# Tuning a minibinder against a Moraxella RloB-like protein

The target is an RloB-like protein from Moraxella.

Target sequence: MLKPKKIPEIVVLVEGENEQKYWDAIRFLGKTKKFNLWQATEAKIKSLLRTIKVSSQIVVIADTDQLQEINNFIHNISSLKKHCKLAPIVILQCENFEDELCYFCNCKISHLYSHFGATGIDNLKSNINKEKHLIKKLEKIKHNSSLMWSRSGKNSQKSFDDIKNLIGNHDTLIDKGIRVDFNS

Starting binder: SRAELEELLEQVEEQSRQFQEFFEEMLEEAEENGEDSEEIERSARFFRNFFERRAQRIREALAQ

The two are predicted to dock like this:
Amino acid sequence: MLKPKKIPEIVVLVEGENEQKYWDAIRFLGKTKKFNLWQATEAKIKSLLRTIKVSSQIVVIADTDQLQEINNFIHNISSLKKHCKLAPIVILQCENFEDELCYFCNCKISHLYSHFGATGIDNLKSNINKEKHLIKKLEKIKHNSSLMWSRSGKNSQKSFDDIKNLIGNHDTLIDKGIRVDFNS
Amino acid sequence: SRAELEELLEQVEEQSRQFQEFFEEMLEEAEENGEDSEEIERSARFFRNFFERRAQRIREALAQ
């Protein structure tokens, strides 16, 4: 007798390899897929969704440095919501993965460069992807992975303010959920 | 608006309850099979804390 599967499969949509590496390093449940919701066409969304079960929980980890594409992003999020029984969980980075690392390590980007032996952003991204013990290396600069992505919109960084203003102009239920994450 | 925040809070709490129920079942299955539950426990804590933080922010907004 077949037993129904009760827990949803978790699919994690990320913009880059660094997020895939980090998710794998913290050993969370879920398969990561690189997928750019800011720029995806309807054809690409449909192709993606054919690979995702209706019962799946989609998690989105997305940058906020391309806000000019917000209309397409919200449209694509709505497509995910229509496809799956469970609404997507949307995690926005301010502005990108490296900024989130700096915040949750309480350091400047120059300290990340020095810590990973990097000469610039592309070299940092490559060295993060190559790191065999990423979480332990980050812990040496006081990273607590249990707090990753937990910051609120009370941060005075310009990209949070830009997101707050933009989301206020797109008043949907998904937008309001995002606004709560970025507002006090 | 207040009504919109209350609707959002209900959705967040429902999502949290659904995930918690399946989390408990996965842990029971892992124990019955003698399997390591560490990945399940880490994921459950991450998402539980995520939903709790989001719900708390909504409640704080409603209290204003």
């Amino acid at each position: 007798m077949l037993k129904p599967k009760k827990i949803p499969e978790i699919v994690v949509l990320v913009e880059g390899e660094n997020e895939q590496k980090y998710w794998d390093a913290i050993r969370f449940l879920g398969k990561t897929k690189k997928f750019n919701l800011w720029q995806a066409t309807e054809a690409k969304i449909k192709s993606l969704l054919r690979t995702i079960k209706v019962s799946s929980q989609i998690v989105v980890i997305a940058d906020t440095d391309q806000l000019q594409e917000i209309n397409n992003f919200i449209h694509n999020i709505s497509s995910l919501k229509k496809h799956c029984k469970l609404a997507p969980i949307v995690i926005l980075q301010c502005e990108n993965f490296e900024d989130e690392l700096c915040y949750f390590c309480n350091c400047k980007i120059s300290h990340l460069y020095s810590h990973f032996g990097a000469t610039g952003i592309d070299n940092l991204k490559s060295n993060i992807n190559k790191e065999k013990h990423l979480i332990k290396k980050l812990e040496k600069i006081k990273h607590n992975s249990s707090l990753m992505w937990s910051r609120s919109g009370k941060n005075s960084q310009k990209s949070f303010d830009d997101i707050k203003n933009l989301i206020g102009n797109h008043d949907t239920l998904i937008d309001k959920g995002i606004r709560v994450d970025f507002n006090s | 608006s207040r009504a919109e925040l209350e609707e959002l809070l209900e959705q967040v709490e429902e999502q949290s309850r659904q995930f918690q129920e399946f989390f408990e079942e996965m842990l029971e299955e892992a124990e019955e099979n003698g399997e390591d539950s560490e990945e399940i426990e880490r994921s459950a804590r991450f998402f539980r804390n995520f939903f709790e933080r989001r719900a708390q922010r909504i409640r704080e907004a409603l209290a204003q």

Nothing here is measured in a lab: every structure and every effect is a computer prediction.

## Around the target's Phe28 and Ser152

What happens when the binder's Glu39 goes to Tyr and Phe46 to Leu? Predicted binding is weaker than for the parent sequence, the best design so far. In the parent, these helix 2 residues form a salt bridge with the target's Arg27 and nestle against its Phe28, Ile91 and Trp149, respectively. The mutant cannot be placed reliably, so it is unclear which substitution is costly.

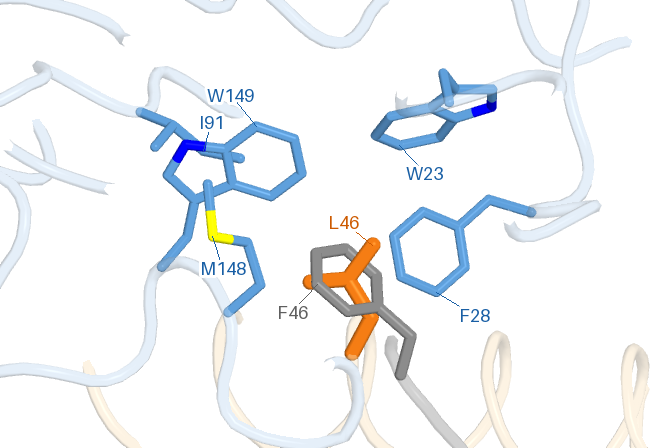
Phe46 to Leu near the target's Phe28, Ile91 and Trp149, with the old side chain gray, the new one orange and target residues blue. Each close-up shows one of several predicted models, with close polar atoms joined by dashes; the text counts only contacts that most of the models share.

How about Gln11 to Trp, on helix 1, with Phe46 to His? This is expected to hurt badly, and again the binder's position is uncertain. Gln11 only grazes the target's Leu173, so Phe46 has more to lose. A polar histidine may suit its greasy surroundings poorly, though the bulky tryptophan could also interfere.

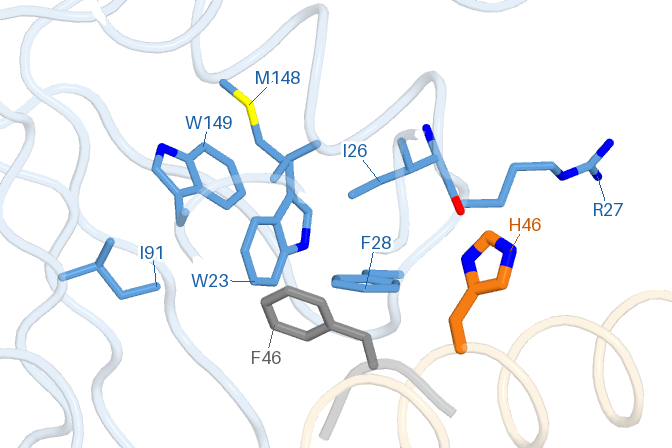
Phe46 to His, with the target's Phe28, Ile91 and Trp149.

What do Gln18 to Tyr and Arg57 to Gln do? They weaken predicted binding. On helix 1, Tyr18 turns a glancing contact with the target's Leu86 into fuller packing and also reaches Pro8. On helix 2, Gln57 leaves the target's Ser152 for Val180, while the binder's Glu4 loses its salt bridge to the target's Lys176. The added packing apparently falls short of covering the losses.

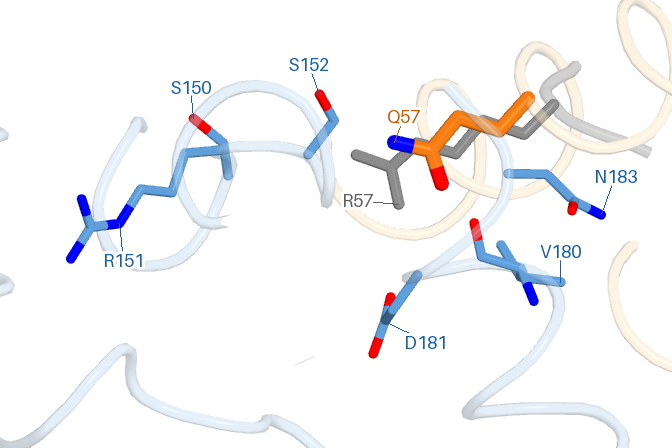
Arg57 to Gln, with the target's Ser152 and Val180.

## Helix 2 along the target's Leu29 and Ile89

What if Glu39 goes to Arg and Phe50 to Met? Predicted binding is stronger, and this mutant becomes the parent sequence. Arg39 gives up the salt bridge and sits near the like charge of the target's Arg27, but lies against both that residue and Leu29. Flexible Met50 keeps the contact with the target's Ile89 and adds Ile91. Broader packing may outweigh the poorer electrostatics, which include losing the bridge from the binder's Glu4.

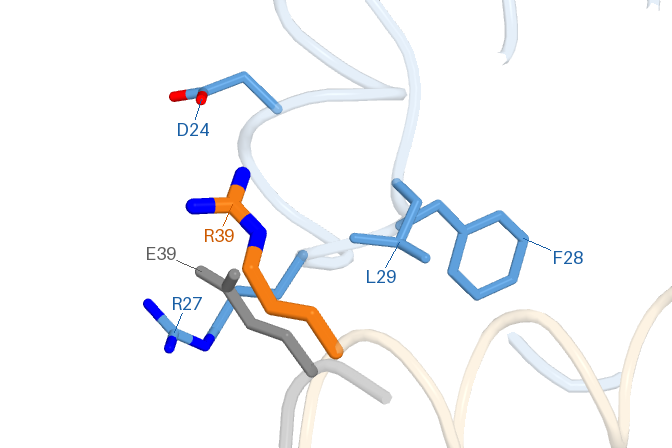
Glu39 to Arg, with the target's Arg27, Phe28 and Leu29.

Next, what of Arg39 to Leu with Arg54 to Trp? The pair is expected to hurt a great deal. Arg54 hydrogen bonds to the backbone of the target's Val90 and pairs with Asp181, whereas Trp54 just leans on Ile89. Leu39 no longer reaches the target's Leu29. The binder shifts and sheds helix 1 contacts, which suggests that Arg54 helps anchor it.

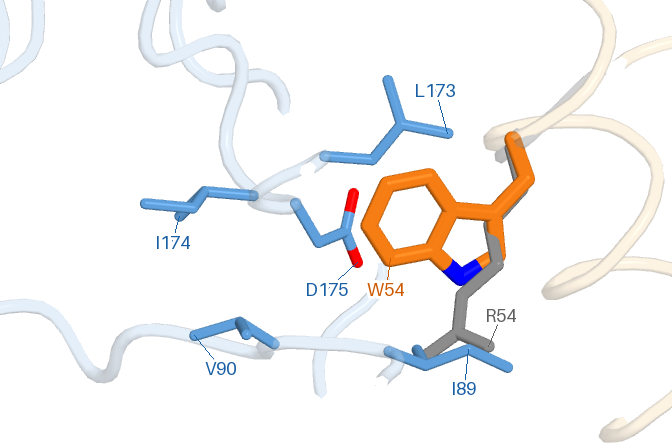
Arg54 to Trp near the target's Ile89 and Val90, with the old binder laid onto the new pose.

How does the binder take Met26 to Val and Phe46 to Asn? Predicted binding is far weaker, with no trustworthy placement. Met26, on helix 1, normally touches the target's Ile7 and Leu29. Shorter valine may not span that gap, and small, polar asparagine seems a poor substitute for a ring among hydrophobic residues.

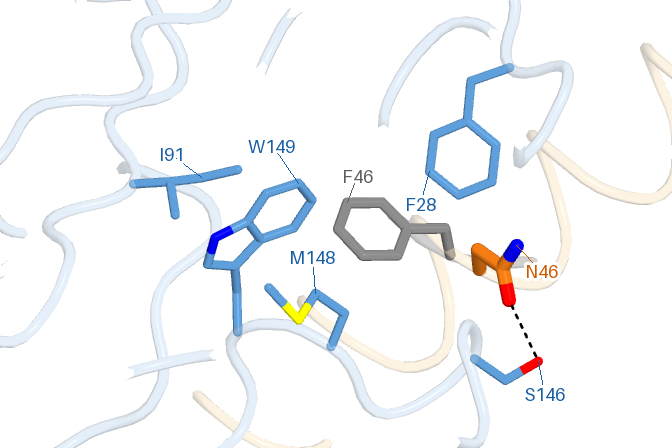
Phe46 to Asn, with the target's Phe28, Ile91 and Trp149.

## The edges of the interface

What comes of Gln11 to Gly and Ile40 to Val? The substitutions are expected to help, and both are carried forward. Gly11 drops the contact with the target's Leu173, while Val40, on helix 2, still meets its Leu29. Elsewhere, the binder's Gln15 gains a hydrogen bond to the backbone of the target's Pro88, and the binder's Phe22 picks up the target's Gln57 and Leu86, though Met26 loses Ile7. Smaller side chains may let helix 1 settle differently.

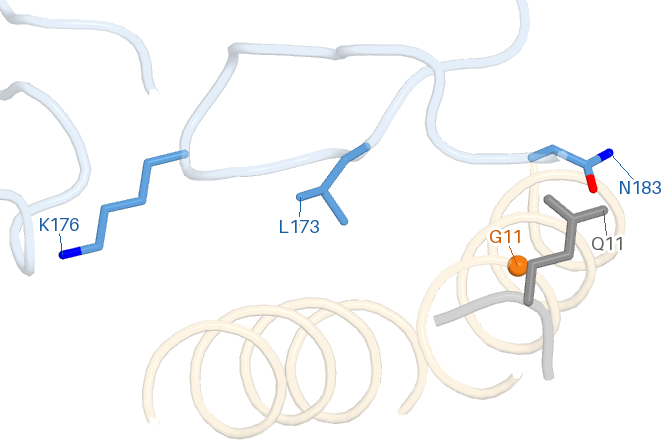
Gln11 to Gly, with the target's Leu173 and Lys176.

And Arg53 to Asn with Arg57 to Lys? Predicted binding falls. Arg53 rests against the target's Ser150, which the shorter asparagine hardly reaches. Lys57 stays by the target's Ser152, but loses arginine's hydrogen bond to the Ser150 backbone and puts its charge near Lys154. This loop seems to favor arginine's length and multiple hydrogen bond donors.

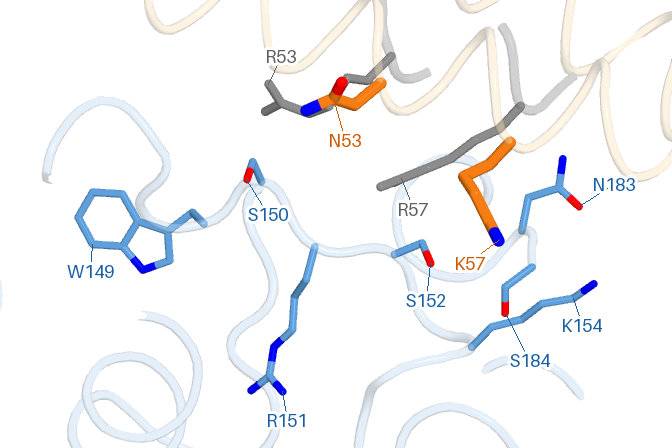
Arg53 to Asn and Arg57 to Lys, with the target's Ser150, Ser152 and Lys154.

What is the effect of Phe19 to Asn and Glu28 to Gln, both on helix 1? Predicted binding strengthens, giving a new parent sequence. Asn19 only brushes the target's Gln57 and Ile89, where the phenylalanine sat snugly, and Gln28 gives up a salt bridge to the target's Lys5. These are all losses, so the contacts do not explain the gain.

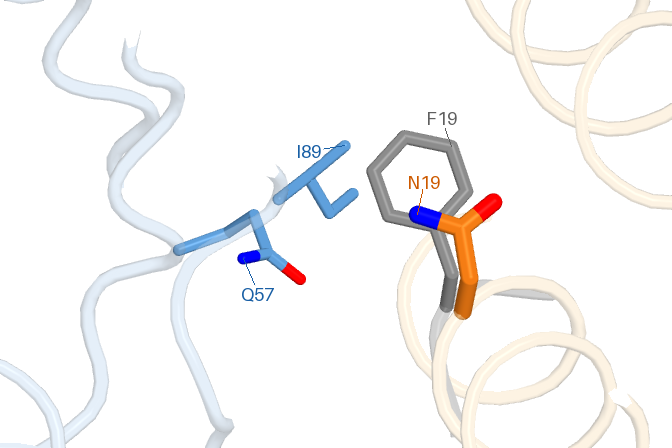
Phe19 to Asn, with the target's Gln57 and Ile89.

## Backbone hydrogen bonds and salt bridges

What happens with Gln15 to Ser and Glu38 to Tyr? This mutant is expected to bind more weakly. Serine, probably too short, loses the hydrogen bond to the backbone of the target's Pro88. On helix 2, Tyr38 still touches the target's Arg27 but cannot form glutamate's salt bridge. Either lost polar link could be responsible.

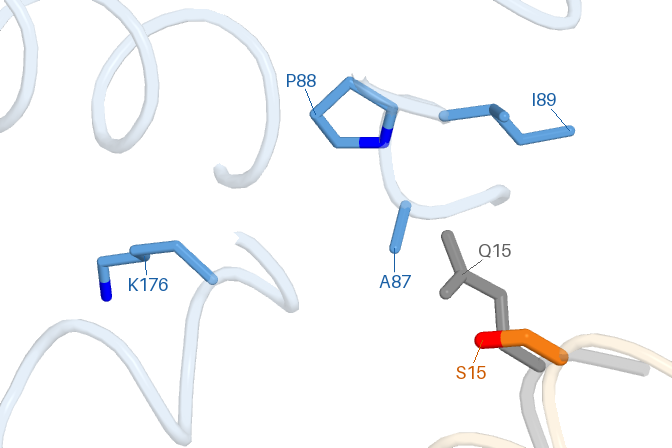
Gln15 to Ser, with the target's Ala87 and Pro88.

How do Glu29 to Asp and Arg54 to Leu compare with the parent? They are expected to hurt. Asp29, on helix 1, leaves the target's Lys5 and only skims Ile7. Leu54 touches the target's Arg179, but has no polar group for the Val90 backbone or Asp181. As with tryptophan, hydrophobic contact seems a poor trade for those bonds.

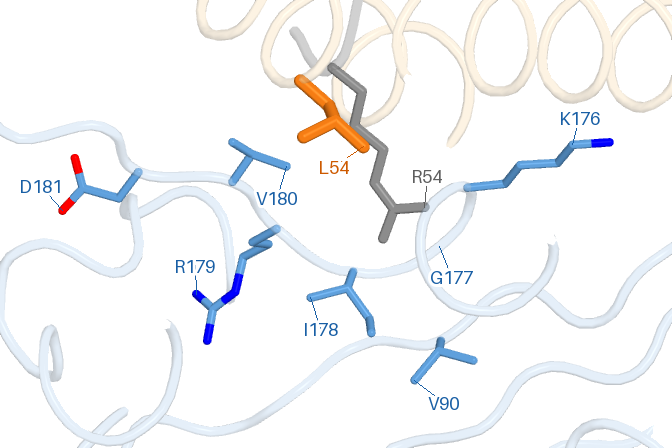
Arg54 to Leu, with the target's Val90, Arg179 and Asp181.

## The patch around the target's Trp149

What about Phe46 to Val with Arg57 to Lys? Predicted binding drops sharply. Valine keeps only the target's Phe28, losing Ile91 and Trp149. In this parent, Arg57 bonds to the target's Ser150 backbone and Asp181, but Lys57 finds no lasting partner. The binder shifts, and its Arg54 also loses its salt bridge. Both substitutions plausibly contribute.

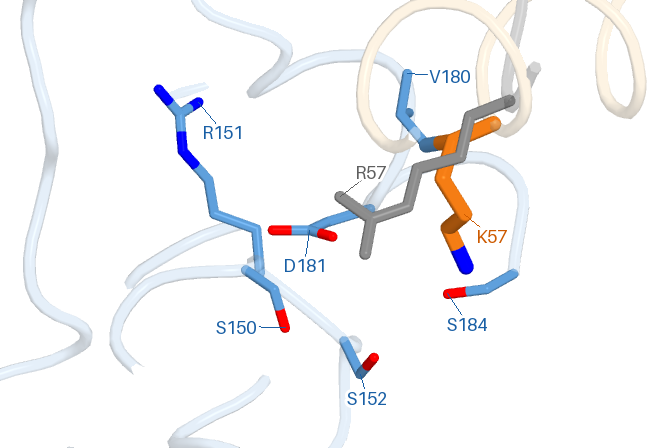
Arg57 to Lys, with the target's Ser150, Ser152 and Asp181.

And if Arg42 and Phe46 both go to Tyr? Predicted binding is about unchanged, and the parent sequence stays. Both tyrosines contact the target's Phe28, and Tyr42 removes a positive charge from beside its Arg27. Tyr46 trades the target's Ile91 and Trp149 for Ser146 and a hydrogen bond to the Met148 backbone. A six-membered aromatic ring may be what position 46 needs, although Tyr42 could be masking a cost.

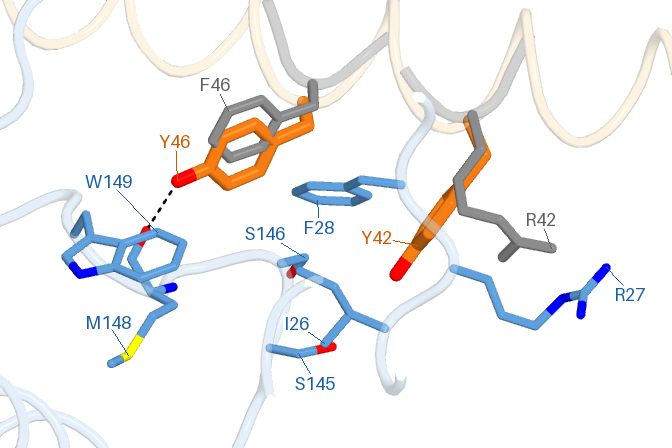
Arg42 to Tyr and Phe46 to Tyr, with the target's Arg27, Phe28, Ser146 and Met148.

## Helix 1 and the target's N-terminal segment

What follows from Phe22 to Leu and Met26 to His? The pair is expected to help, and it joins the parent sequence. Leu22 keeps the target's Pro8, Ile10 and Gln57, letting go of Leu86. His26 lies against the target's Ile7 and Leu29 and hydrogen bonds to the Pro8 backbone, a bond methionine does not make. The binder's Phe23 and Glu29 also gain contacts, so the benefit may come from a closer overall fit.

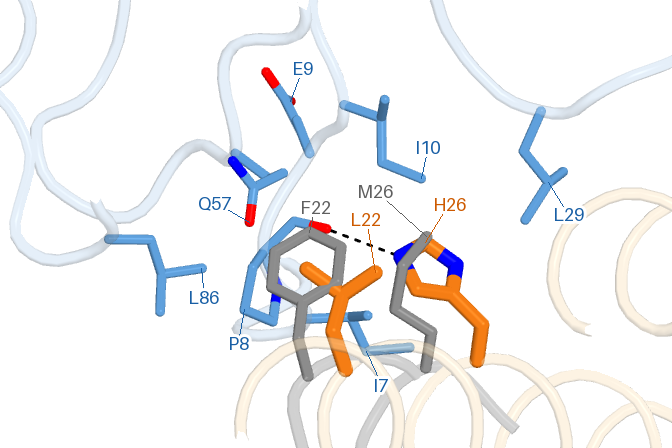
Phe22 to Leu and Met26 to His, with the target's Ile7, Pro8, Ile10 and Leu29.

How about Leu22 to Ala with Arg53 to Tyr? Predicted binding is much weaker. Ala22 touches the target's Ile7 in place of Pro8, Ile10 and Gln57, and Tyr53 leaves the target's Ser150 for faint contacts with Arg151 and Asp181. The binder shifts, gaining some contacts but losing the hydrogen bonds from its Gln15. Alanine is probably too small to hold helix 1 in place, though Tyr53 may share the blame.

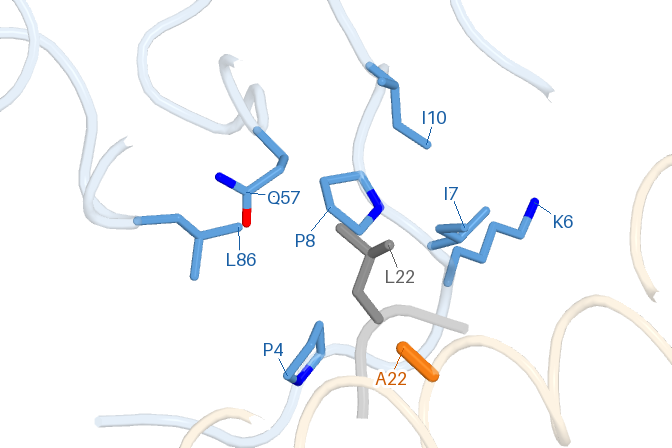
Leu22 to Ala, with the target's Ile7, Pro8, Ile10 and Gln57.

What do Gln15 to Asn and His26 to Leu bring? They are expected to hurt. Asn15, one methylene shorter, loses the hydrogen bonds to the backbone of the target's Ala87 and Pro88. Leu26 cannot bond to the target's Pro8 and sits only loosely by Ile7 and Leu29. Both sites seem to need a donor with the right reach.

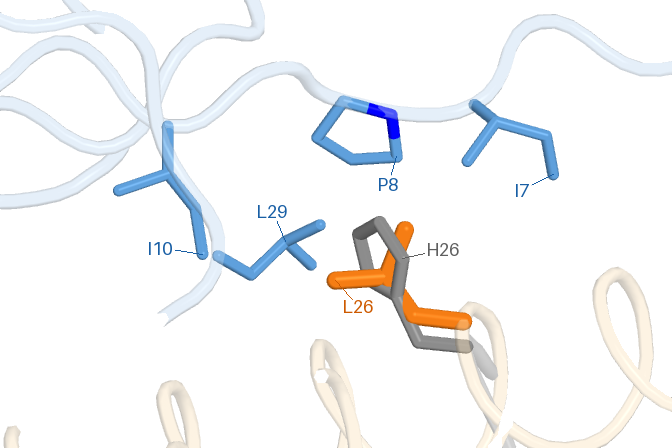
His26 to Leu, with the target's Ile7, Pro8 and Leu29.

What changes with Glu25 to Asp and Glu29 to Lys? Predicted binding stays much the same, so neither is kept. Asp25 forms a salt bridge with the target's Lys5 and firms up a light contact with Ile7, while Lys29 touches Ile7 just as glutamate does. This edge seems tolerant of charge, unless the two effects cancel.

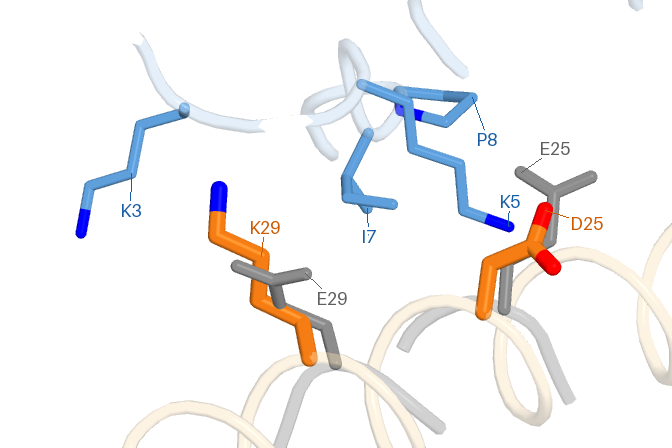
Glu25 to Asp and Glu29 to Lys, with the target's Lys5 and Ile7.

## The whole interface

The best design carries Gln11 to Gly, Phe19 to Asn, Phe22 to Leu, Met26 to His, Glu28 to Gln, Glu39 to Arg, Ile40 to Val and Phe50 to Met. Its predicted binding is far stronger than the starting binder's, and its interface is modelled with confidence.

Final binder: SRAELEELLEGVEEQSRQNQELFEEHLQEAEENGEDSERVERSARFFRNMFERRAQRIREALAQ

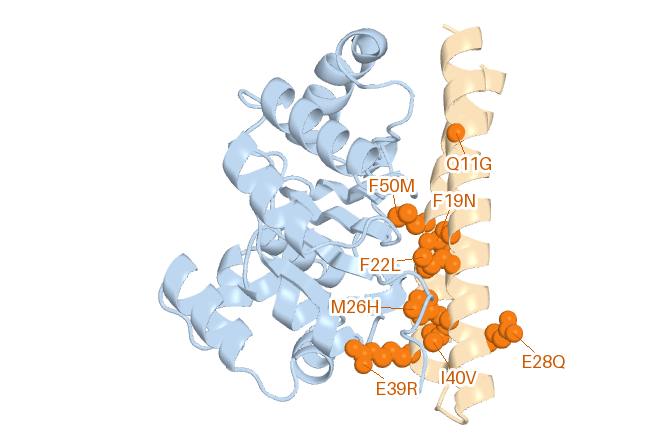
The final complex, with the target pale blue, the binder pale orange and the side chains that differ from the start as orange spheres.

Because substitutions come in pairs, each position's preference is an inference. On helix 2, the predictions favor a hydrophobic center: Phe46, or possibly Tyr, by the target's Phe28, with Phe47, Met50 and Phe51 covering the target's Ile89 and its neighbors. Around it they favor long arginines, at binder position 39 beside the target's Leu29, at 54 for its Val90 backbone and Asp181, and at 53 and 57 along its Ser150 to Ser152 loop.

On helix 1, they favor a medium-sized hydrophobe such as Leu22 against the target's Pro8 and Ile10, flanked by two side chains that bond to the target's backbone, Gln15 and His26. Binder positions 11 and 19 can do without bulk.

The predictions argue against aliphatic or smaller polar residues at binder position 46, hydrophobic replacements for Arg54, shortening Gln15, Arg53 or Arg57, and trimming Leu22 to alanine. Salt bridges at the rim appear more negotiable than the central packing and the hydrogen bonds to the target's backbone.